Reshaping a minibinder against a DmmA-like domain

A site built from loops and helix ends poses a mixed chemical problem: exposed backbone groups need hydrogen-bond partners, nonpolar patches need cover, and acidic side chains are costly to bury. Such a site, on the dimethylamine monooxygenase subunit DmmA-like C-terminal domain-containing protein from Brevibacillus, was the target of a 64-residue minibinder.

Target sequence: MQKQRCVLLVDAAGEPASHELRKQLSESNLPFEVHHVGKGSLGQPGLAELLSNQQIGTYLYVYTAWDLQKPLLRLAEEAGFSDDEMECRGFGPMSKQVYCSACQEMNEVQQELELFCDFCGIHLTVSDHFSKRLQAYLGYTSIQ

Starting binder sequence: MITFKELVEILKSANKGGKLILRNEYNRSEEGWKQWIRRFMNVKKFTLEKKDGDYYLEYEKKEN

The two are predicted to dock like this:
Amino acid sequence: MQKQRCVLLVDAAGEPASHELRKQLSESNLPFEVHHVGKGSLGQPGLAELLSNQQIGTYLYVYTAWDLQKPLLRLAEEAGFSDDEMECRGFGPMSKQVYCSACQEMNEVQQELELFCDFCGIHLTVSDHFSKRLQAYLGYTSIQ
Amino acid sequence: MITFKELVEILKSANKGGKLILRNEYNRSEEGWKQWIRRFMNVKKFTLEKKDGDYYLEYEKKEN
């Protein structure tokens, strides 16, 4: 509706979902470009230059493994994309940082909603909100 | 049509204070414009008023 043209940043993890997206964009007569990216792309100036040279009104799709999401979002923001001009989807295994509210140690989970803290052993429930201050999801004790 | 790079350069080089009209032809939301103003114009304060589809910006940049 508001989109005039699209750019897709895709890696191997996001590739299958990108085919349905490409079909939808074609059916809507929206011009789009696909650029395959990886961790090596983050160290190259070419991706940042590609993004900053897009015309105003370009919509960005970032369909990649979870570990590329934050770095690519940062590049897009630095190039000038706003939050409502992007759709980011993470694929594949996700490793979250989980802060233990009892002992303040960092734990890792993939998709689990609960864990036992690796350091103090207390049972934690993983918050569904990411804390920018902690750079982690909060792991809190569920009682009852 | 203007690129993200070109518009960012214009906003960065804008006077320390003044008025700008952000034309609706760029198809950006109010929130999109606010993010750009805060991110690229180094503003101390600003107001943004929508009139006839365009955004009227009054701003003052931070001192450097």

Nothing was measured in a laboratory: the structures were computed, and each effect was judged from the predicted interface. At each step a script mutated the running best, initially the starting binder, and the variant was compared with it. Mutated positions always belong to the binder.

1. The mutation R to A at position 39, in the second helix, was predicted to be neutral. R39 had lain against target E77 and hydrogen-bonded to the backbone of target E77 and F81, whereas alanine made no lasting contact. Those bonds apparently added little, or were offset by small shifts elsewhere. The starting design remained the running best.

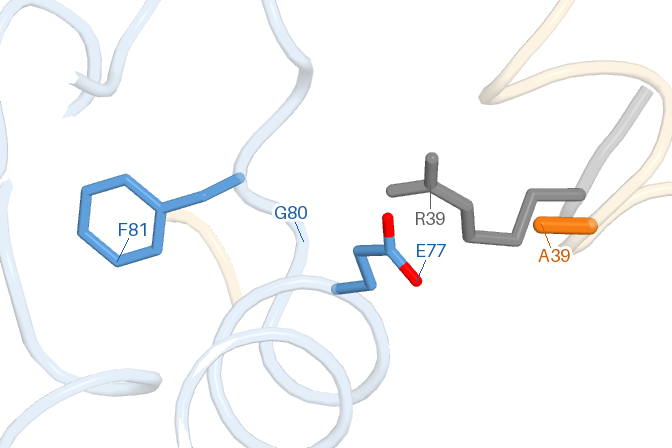
R to A at position 39 near target E77, G80 and F81, with the old side chain gray, the new one orange and target residues blue. Dashes in these pictures mark polar contacts in a single prediction; the description keeps to bonds found in a majority of the models.

2. Two loop mutations, I to F at position 2 and Y to F at position 26, were predicted to be tolerated, without gain. F2 kept the backbone hydrogen bond to target I56 but lost the packing against it. F26 covered that residue as tyrosine had, suggesting that the hydroxyl was dispensable. Neither was kept.

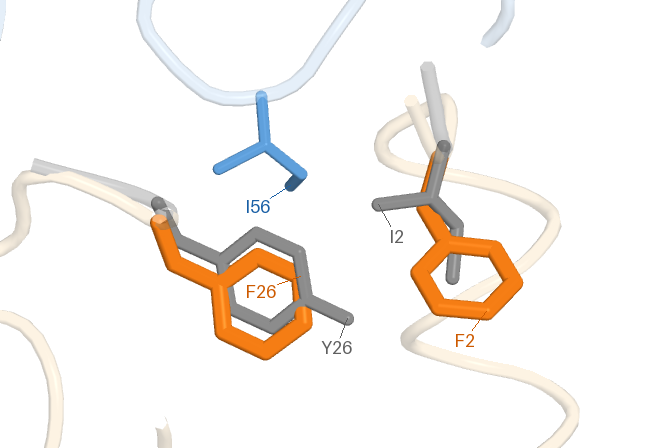
I to F at position 2 and Y to F at position 26, beside target I56.

3. With M to P at position 1 and F to L at position 4, the modelled interface improved. P1 rested on target Q55, as methionine had. In the first helix, L4 retained the backbone bond to target Q54 and the packing with Q54, I56, G80 and F81, while trading target S52 and Q55 for A79. Binder W33 also reached target I56, as binder L7 and W36 drew away. Leucine may have fitted this hollow more comfortably than a flat ring, though the mutations were not tested apart. Both entered the running best.

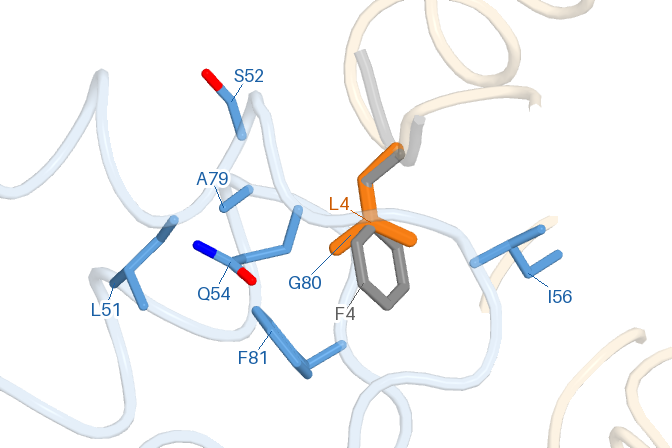
F to L at position 4 among target L51, S52, Q54, I56, A79, G80 and F81.

4. The combination of P to Q at position 1, W to F at position 36 and F to Y at position 40 was predicted to be deleterious. Q1 still touched target Q55. In the second helix, F36 lacked tryptophan's hydrogen bond to the target G80 backbone, while Y40 gained bonds to the backbone of target E77, E78 and G80. Extra hydrogen bonds thus did not ensure a better prediction. The contacts singled out no culprit, and all three mutations were dropped.

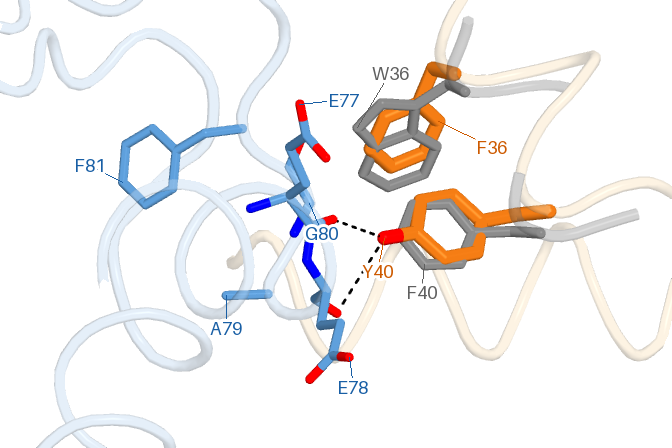
W to F at position 36 and F to Y at position 40, beside target residues E77 to F81.

5. For L to M at position 7 with S to N at position 29, the predicted effect was neutral. L7, in the first helix, had only grazed target I56, so little was lost when methionine made no regular contact. In the loop, N29 preserved serine's hydrogen bond to target D84, as suits another small polar donor. The running best was unchanged.

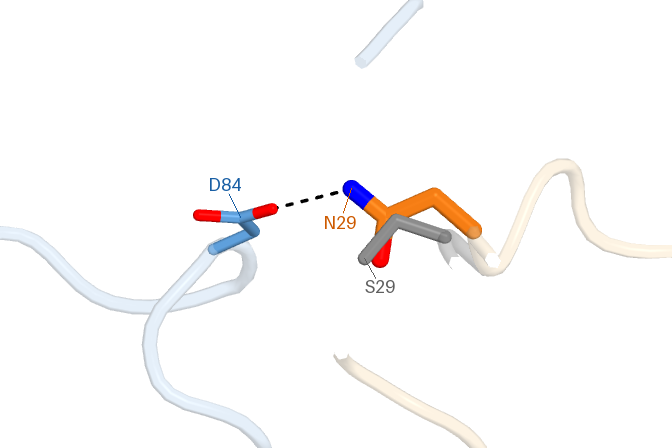
S to N at position 29 beside target D84.

6. Together, L to A at position 4, L to I at position 7 and Q to D at position 35 were predicted to be severely damaging. The variant could not be placed reliably on the target, so its contacts were unknown. Alanine would probably have underfilled leucine's hollow, and aspartate in the second helix would have faced a like charge where Q35 had bonded to target D83. Either could have contributed, and the set was discarded.

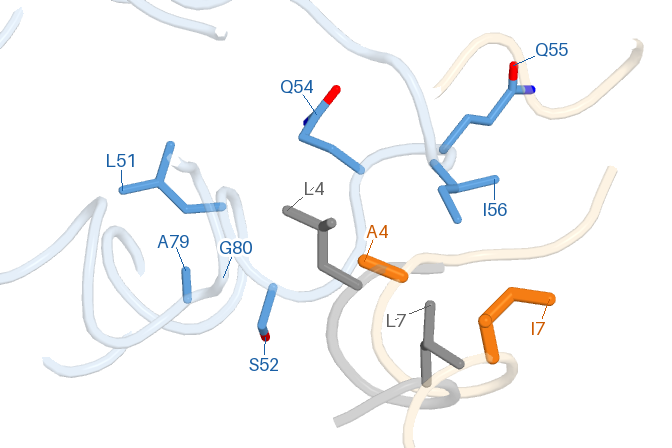
L to A at position 4 and L to I at position 7, with nearby target residues including Q54, I56, A79 and G80.

7. The modelled interface deteriorated sharply with I to S at position 2 and Q to N at position 35. S2 kept the backbone bond to target I56, although binder R28 and W33 lost touch with that residue. Q35 had hydrogen-bonded to both the side chain and the backbone of target D83, which N35 scarcely reached. Asparagine has the same amide on a shorter stem, so reach may have mattered, but serine could have shared the blame. Neither was retained.

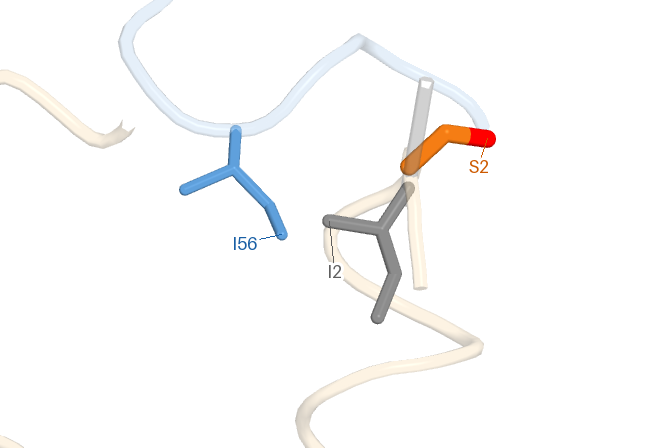
I to S at position 2 beside target I56.

8. Three loop mutations, I to P at position 2, N to G at position 15 and N to E at position 24, were predicted to be beneficial. P2 maintained the backbone bond to target I56 and added packing against it. Binder L7 also settled against I56, and binder N27 met target Q4. Proline may have stiffened the binder's N-terminus in a useful shape. Positions 15 and 24 had no persistent target contact before or after, but could have acted through the fold. All three joined the running best.

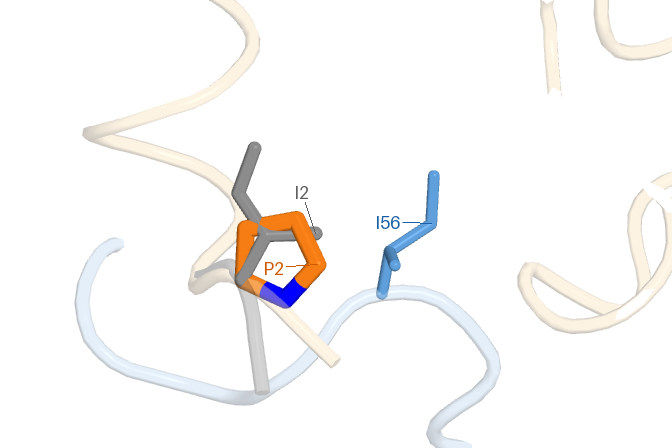
I to P at position 2 beside target I56.

9. On its own, Q to R at position 35 was expected to hurt. Arginine formed a salt bridge with target D83 in place of glutamine's hydrogen bonds to that residue's side chain and backbone, and binder R39 lost its bond to the target F81 backbone. Opposite charge apparently could not replace a well-placed amide, and Q35 stayed.

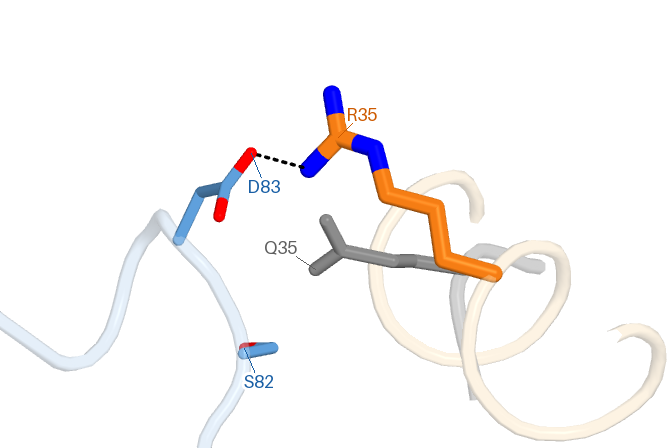
Q to R at position 35 beside target S82 and D83.

10. The predicted effect of S to F at position 29 with Q to T at position 35 was strongly negative. F29 leaned on target M1 and could not hydrogen-bond to target D84, while the short T35 touched target S82 and left D83. Both neighbouring aspartates thereby lost polar partners, a plausible reason for so large a decline. The pair was rejected.

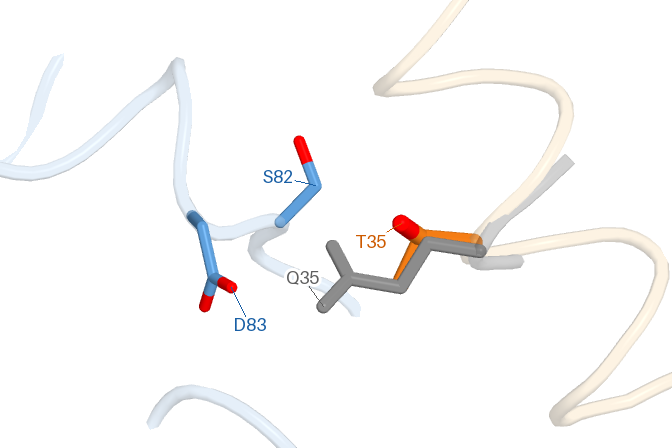
Q to T at position 35 beside target S82 and D83.

11. Changing V to I at position 8 and Q to F at position 35 was predicted to be damaging. In the first helix, I8 only brushed target A79 and G80, much like valine. F35 lay against target E77 and S82, with no means of hydrogen-bonding to D83, and binder R39 again lost its bond to target F81. Losing the amide seemed the likelier cause, and neither mutation was adopted.

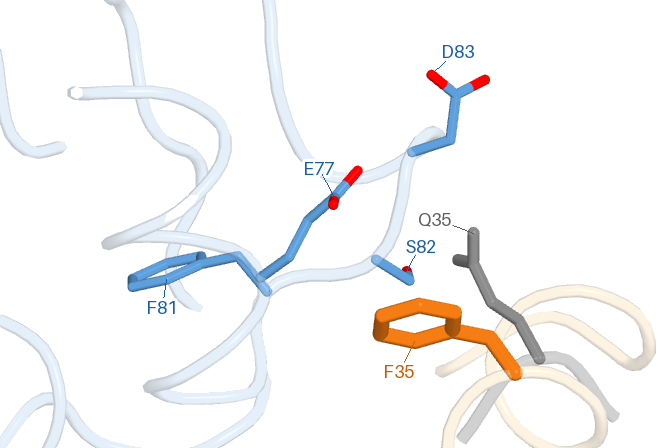
Q to F at position 35 among target E77, F81, S82 and D83.

12. After W to L at position 33, in the second helix, the modelled interface deteriorated. Tryptophan had reached target I56, but leucine did not, and binder P2 and R28 also lost their packing there. The large ring may have supported neighbouring binder residues as well as touching the target. W33 remained in the running best.

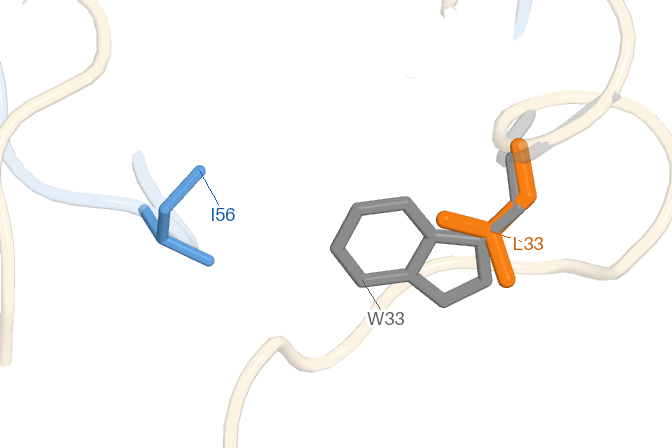
W to L at position 33 near target I56.

13. The single mutation W to V at position 36 was predicted to be advantageous. Valine gave up tryptophan's packing and backbone hydrogen bond at target G80, and only skimmed G80 and S82. Binder R28 shifted its packing from target I56 to E85, and binder F40 met target E78. Removing bulk may have let these neighbours settle, though the contacts did not fully explain the gain. Binder W33 also left target I56, so that contact alone was unlikely to explain step 12. This variant became the running best.

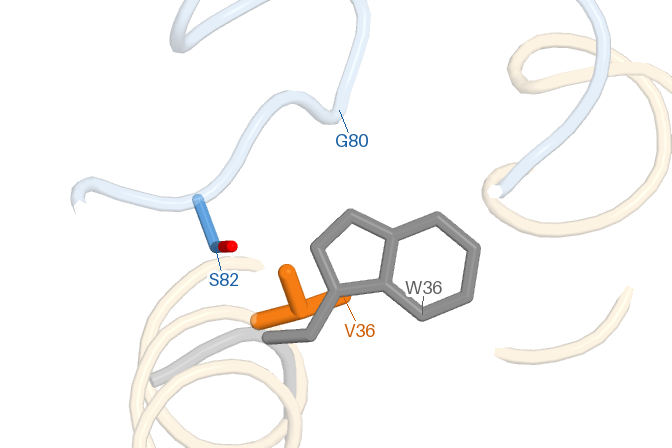
W to V at position 36 beside target G80 and S82.

14. Replacing K with L at position 5, in the first helix, was predicted to be neutral. The salt bridge to target E49 disappeared, while the backbone bond and packing with target S52 survived. The charge pair seemingly added little, as is common where water competes for both partners. The running best kept K5.

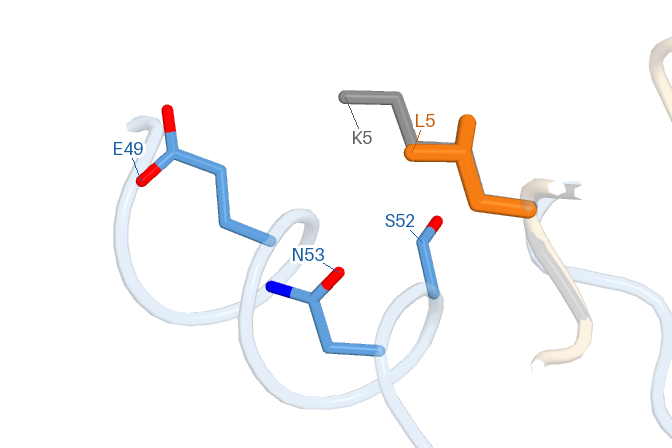
K to L at position 5 near target E49, S52 and N53.

15. The loop mutations T to L at position 3, Y to R at position 26 and R to L at position 28 were expected to hurt greatly. L3 added target Q55 to the existing contact with N53. R28 had made a salt bridge with target E85 and a hydrogen bond to the target G80 backbone, whereas L28 merely lay against S82 and E85. R26 took over both polar interactions, but binder L4 lost its hold on target S52 and A79. Supplying arginine from another position may have strained the fit. None was carried forward.

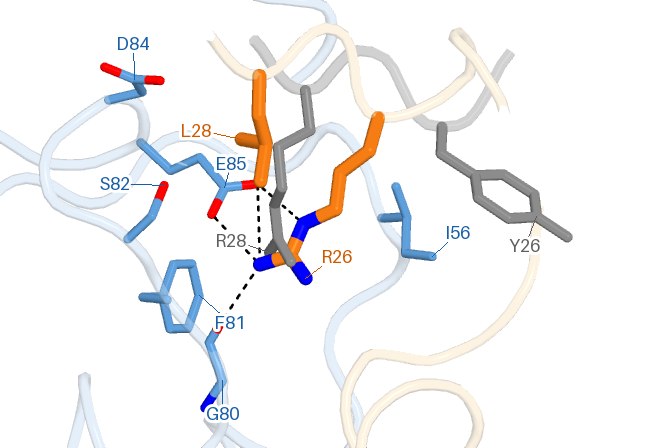
Y to R at position 26 and R to L at position 28, among target residues including I56, G80, S82 and E85.

16. With Y to F at position 26 and R to M at position 28, the predicted effect was severely negative. No dependable binding arrangement emerged, so new contacts could not be assigned. F26 had been tolerated in the earlier design of step 2, which pointed suspicion at M28. Methionine is long, but lacks the charge and hydrogen-bond donors that arginine had offered target E85 and G80. The running best stood.

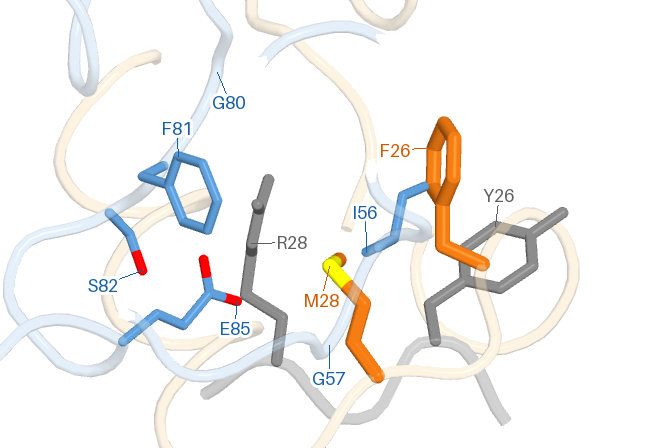
Y to F at position 26 and R to M at position 28, laid onto the earlier design's pose near target I56, G80 and E85.

17. A variant with L to I at position 7, R to P at position 28 and F to H at position 40 was predicted to be highly deleterious. I7 still touched target I56. H40 bonded to the target E77 backbone but left G80, and P28 met target I56 while forfeiting arginine's links to G80 and E85. New salt bridges from binder R39 to target E77 and D83 did not compensate. Loss of R28 was again a likely contributor, though not isolated, and the variant was set aside.

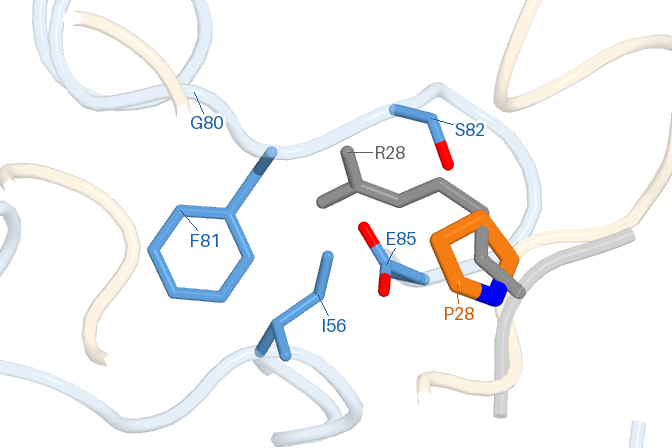
R to P at position 28 among target I56, G80, F81, S82 and E85.

18. The modelled interface deteriorated under L to K at position 4, G to E at position 17 and K to E at position 50. K4 gained a salt bridge to target E85 but lost leucine's packing with target I56 and A79 and its backbone bond to S52. Binder R28 also stopped resting against target E85. Positions 17 and 50, both in strands, made no lasting target contact before or after. A charge probably suited leucine's hollow poorly, although effects on the fold could not be excluded. These mutations were not kept.

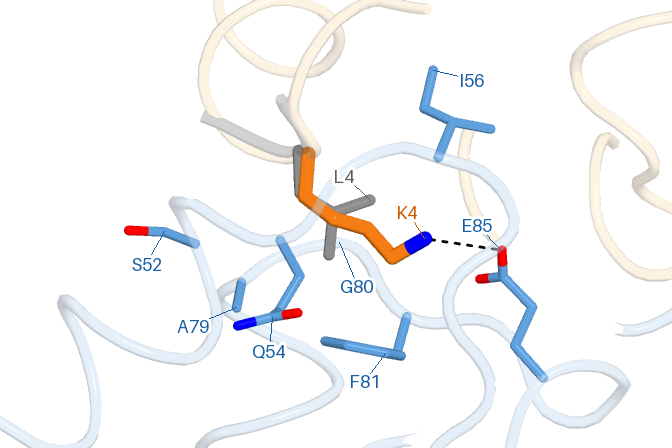
L to K at position 4 among target S52, Q54, I56, A79, G80, F81 and E85.

The overall best was the design from step 13, carrying P1, P2, L4, G15, E24 and V36. Its interface was modelled with confidence and was predicted to be far better than that of the starting binder.

Final binder sequence: PPTLKELVEILKSAGKGGKLILREEYNRSEEGWKQVIRRFMNVKKFTLEKKDGDYYLEYEKKEN

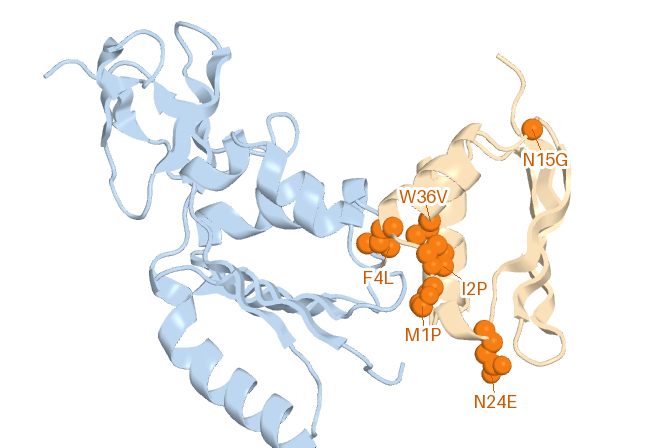
The final complex, with the target pale blue, the binder pale orange and side chains that differ from the start shown as orange spheres.

For this target, the predictions favor a binder whose N-terminal backbone pairs with target S52, Q54 and I56, with a medium-sized nonpolar side chain at position 4 nestled among target I56, A79, G80 and F81. Leucine there and prolines at positions 1 and 2 all arrived in improving combinations. Along the acidic loop, the predictions favor R28 for target E85 and the G80 backbone, Q35 for target D83, and a small polar donor at position 29 for target D84. They also prefer tryptophan to leucine at position 33, and valine to tryptophan at position 36, while the side chains of K5 and R39 appeared replaceable.

The changes to avoid, on the same computed evidence, are replacing Q35 or R28, and making position 4 tiny or charged, although the findings at positions 28 and 4 came only from combined mutations. Added salt bridges and hydrogen bonds were no guarantee of a better predicted interface, especially when they displaced well-fitted contacts.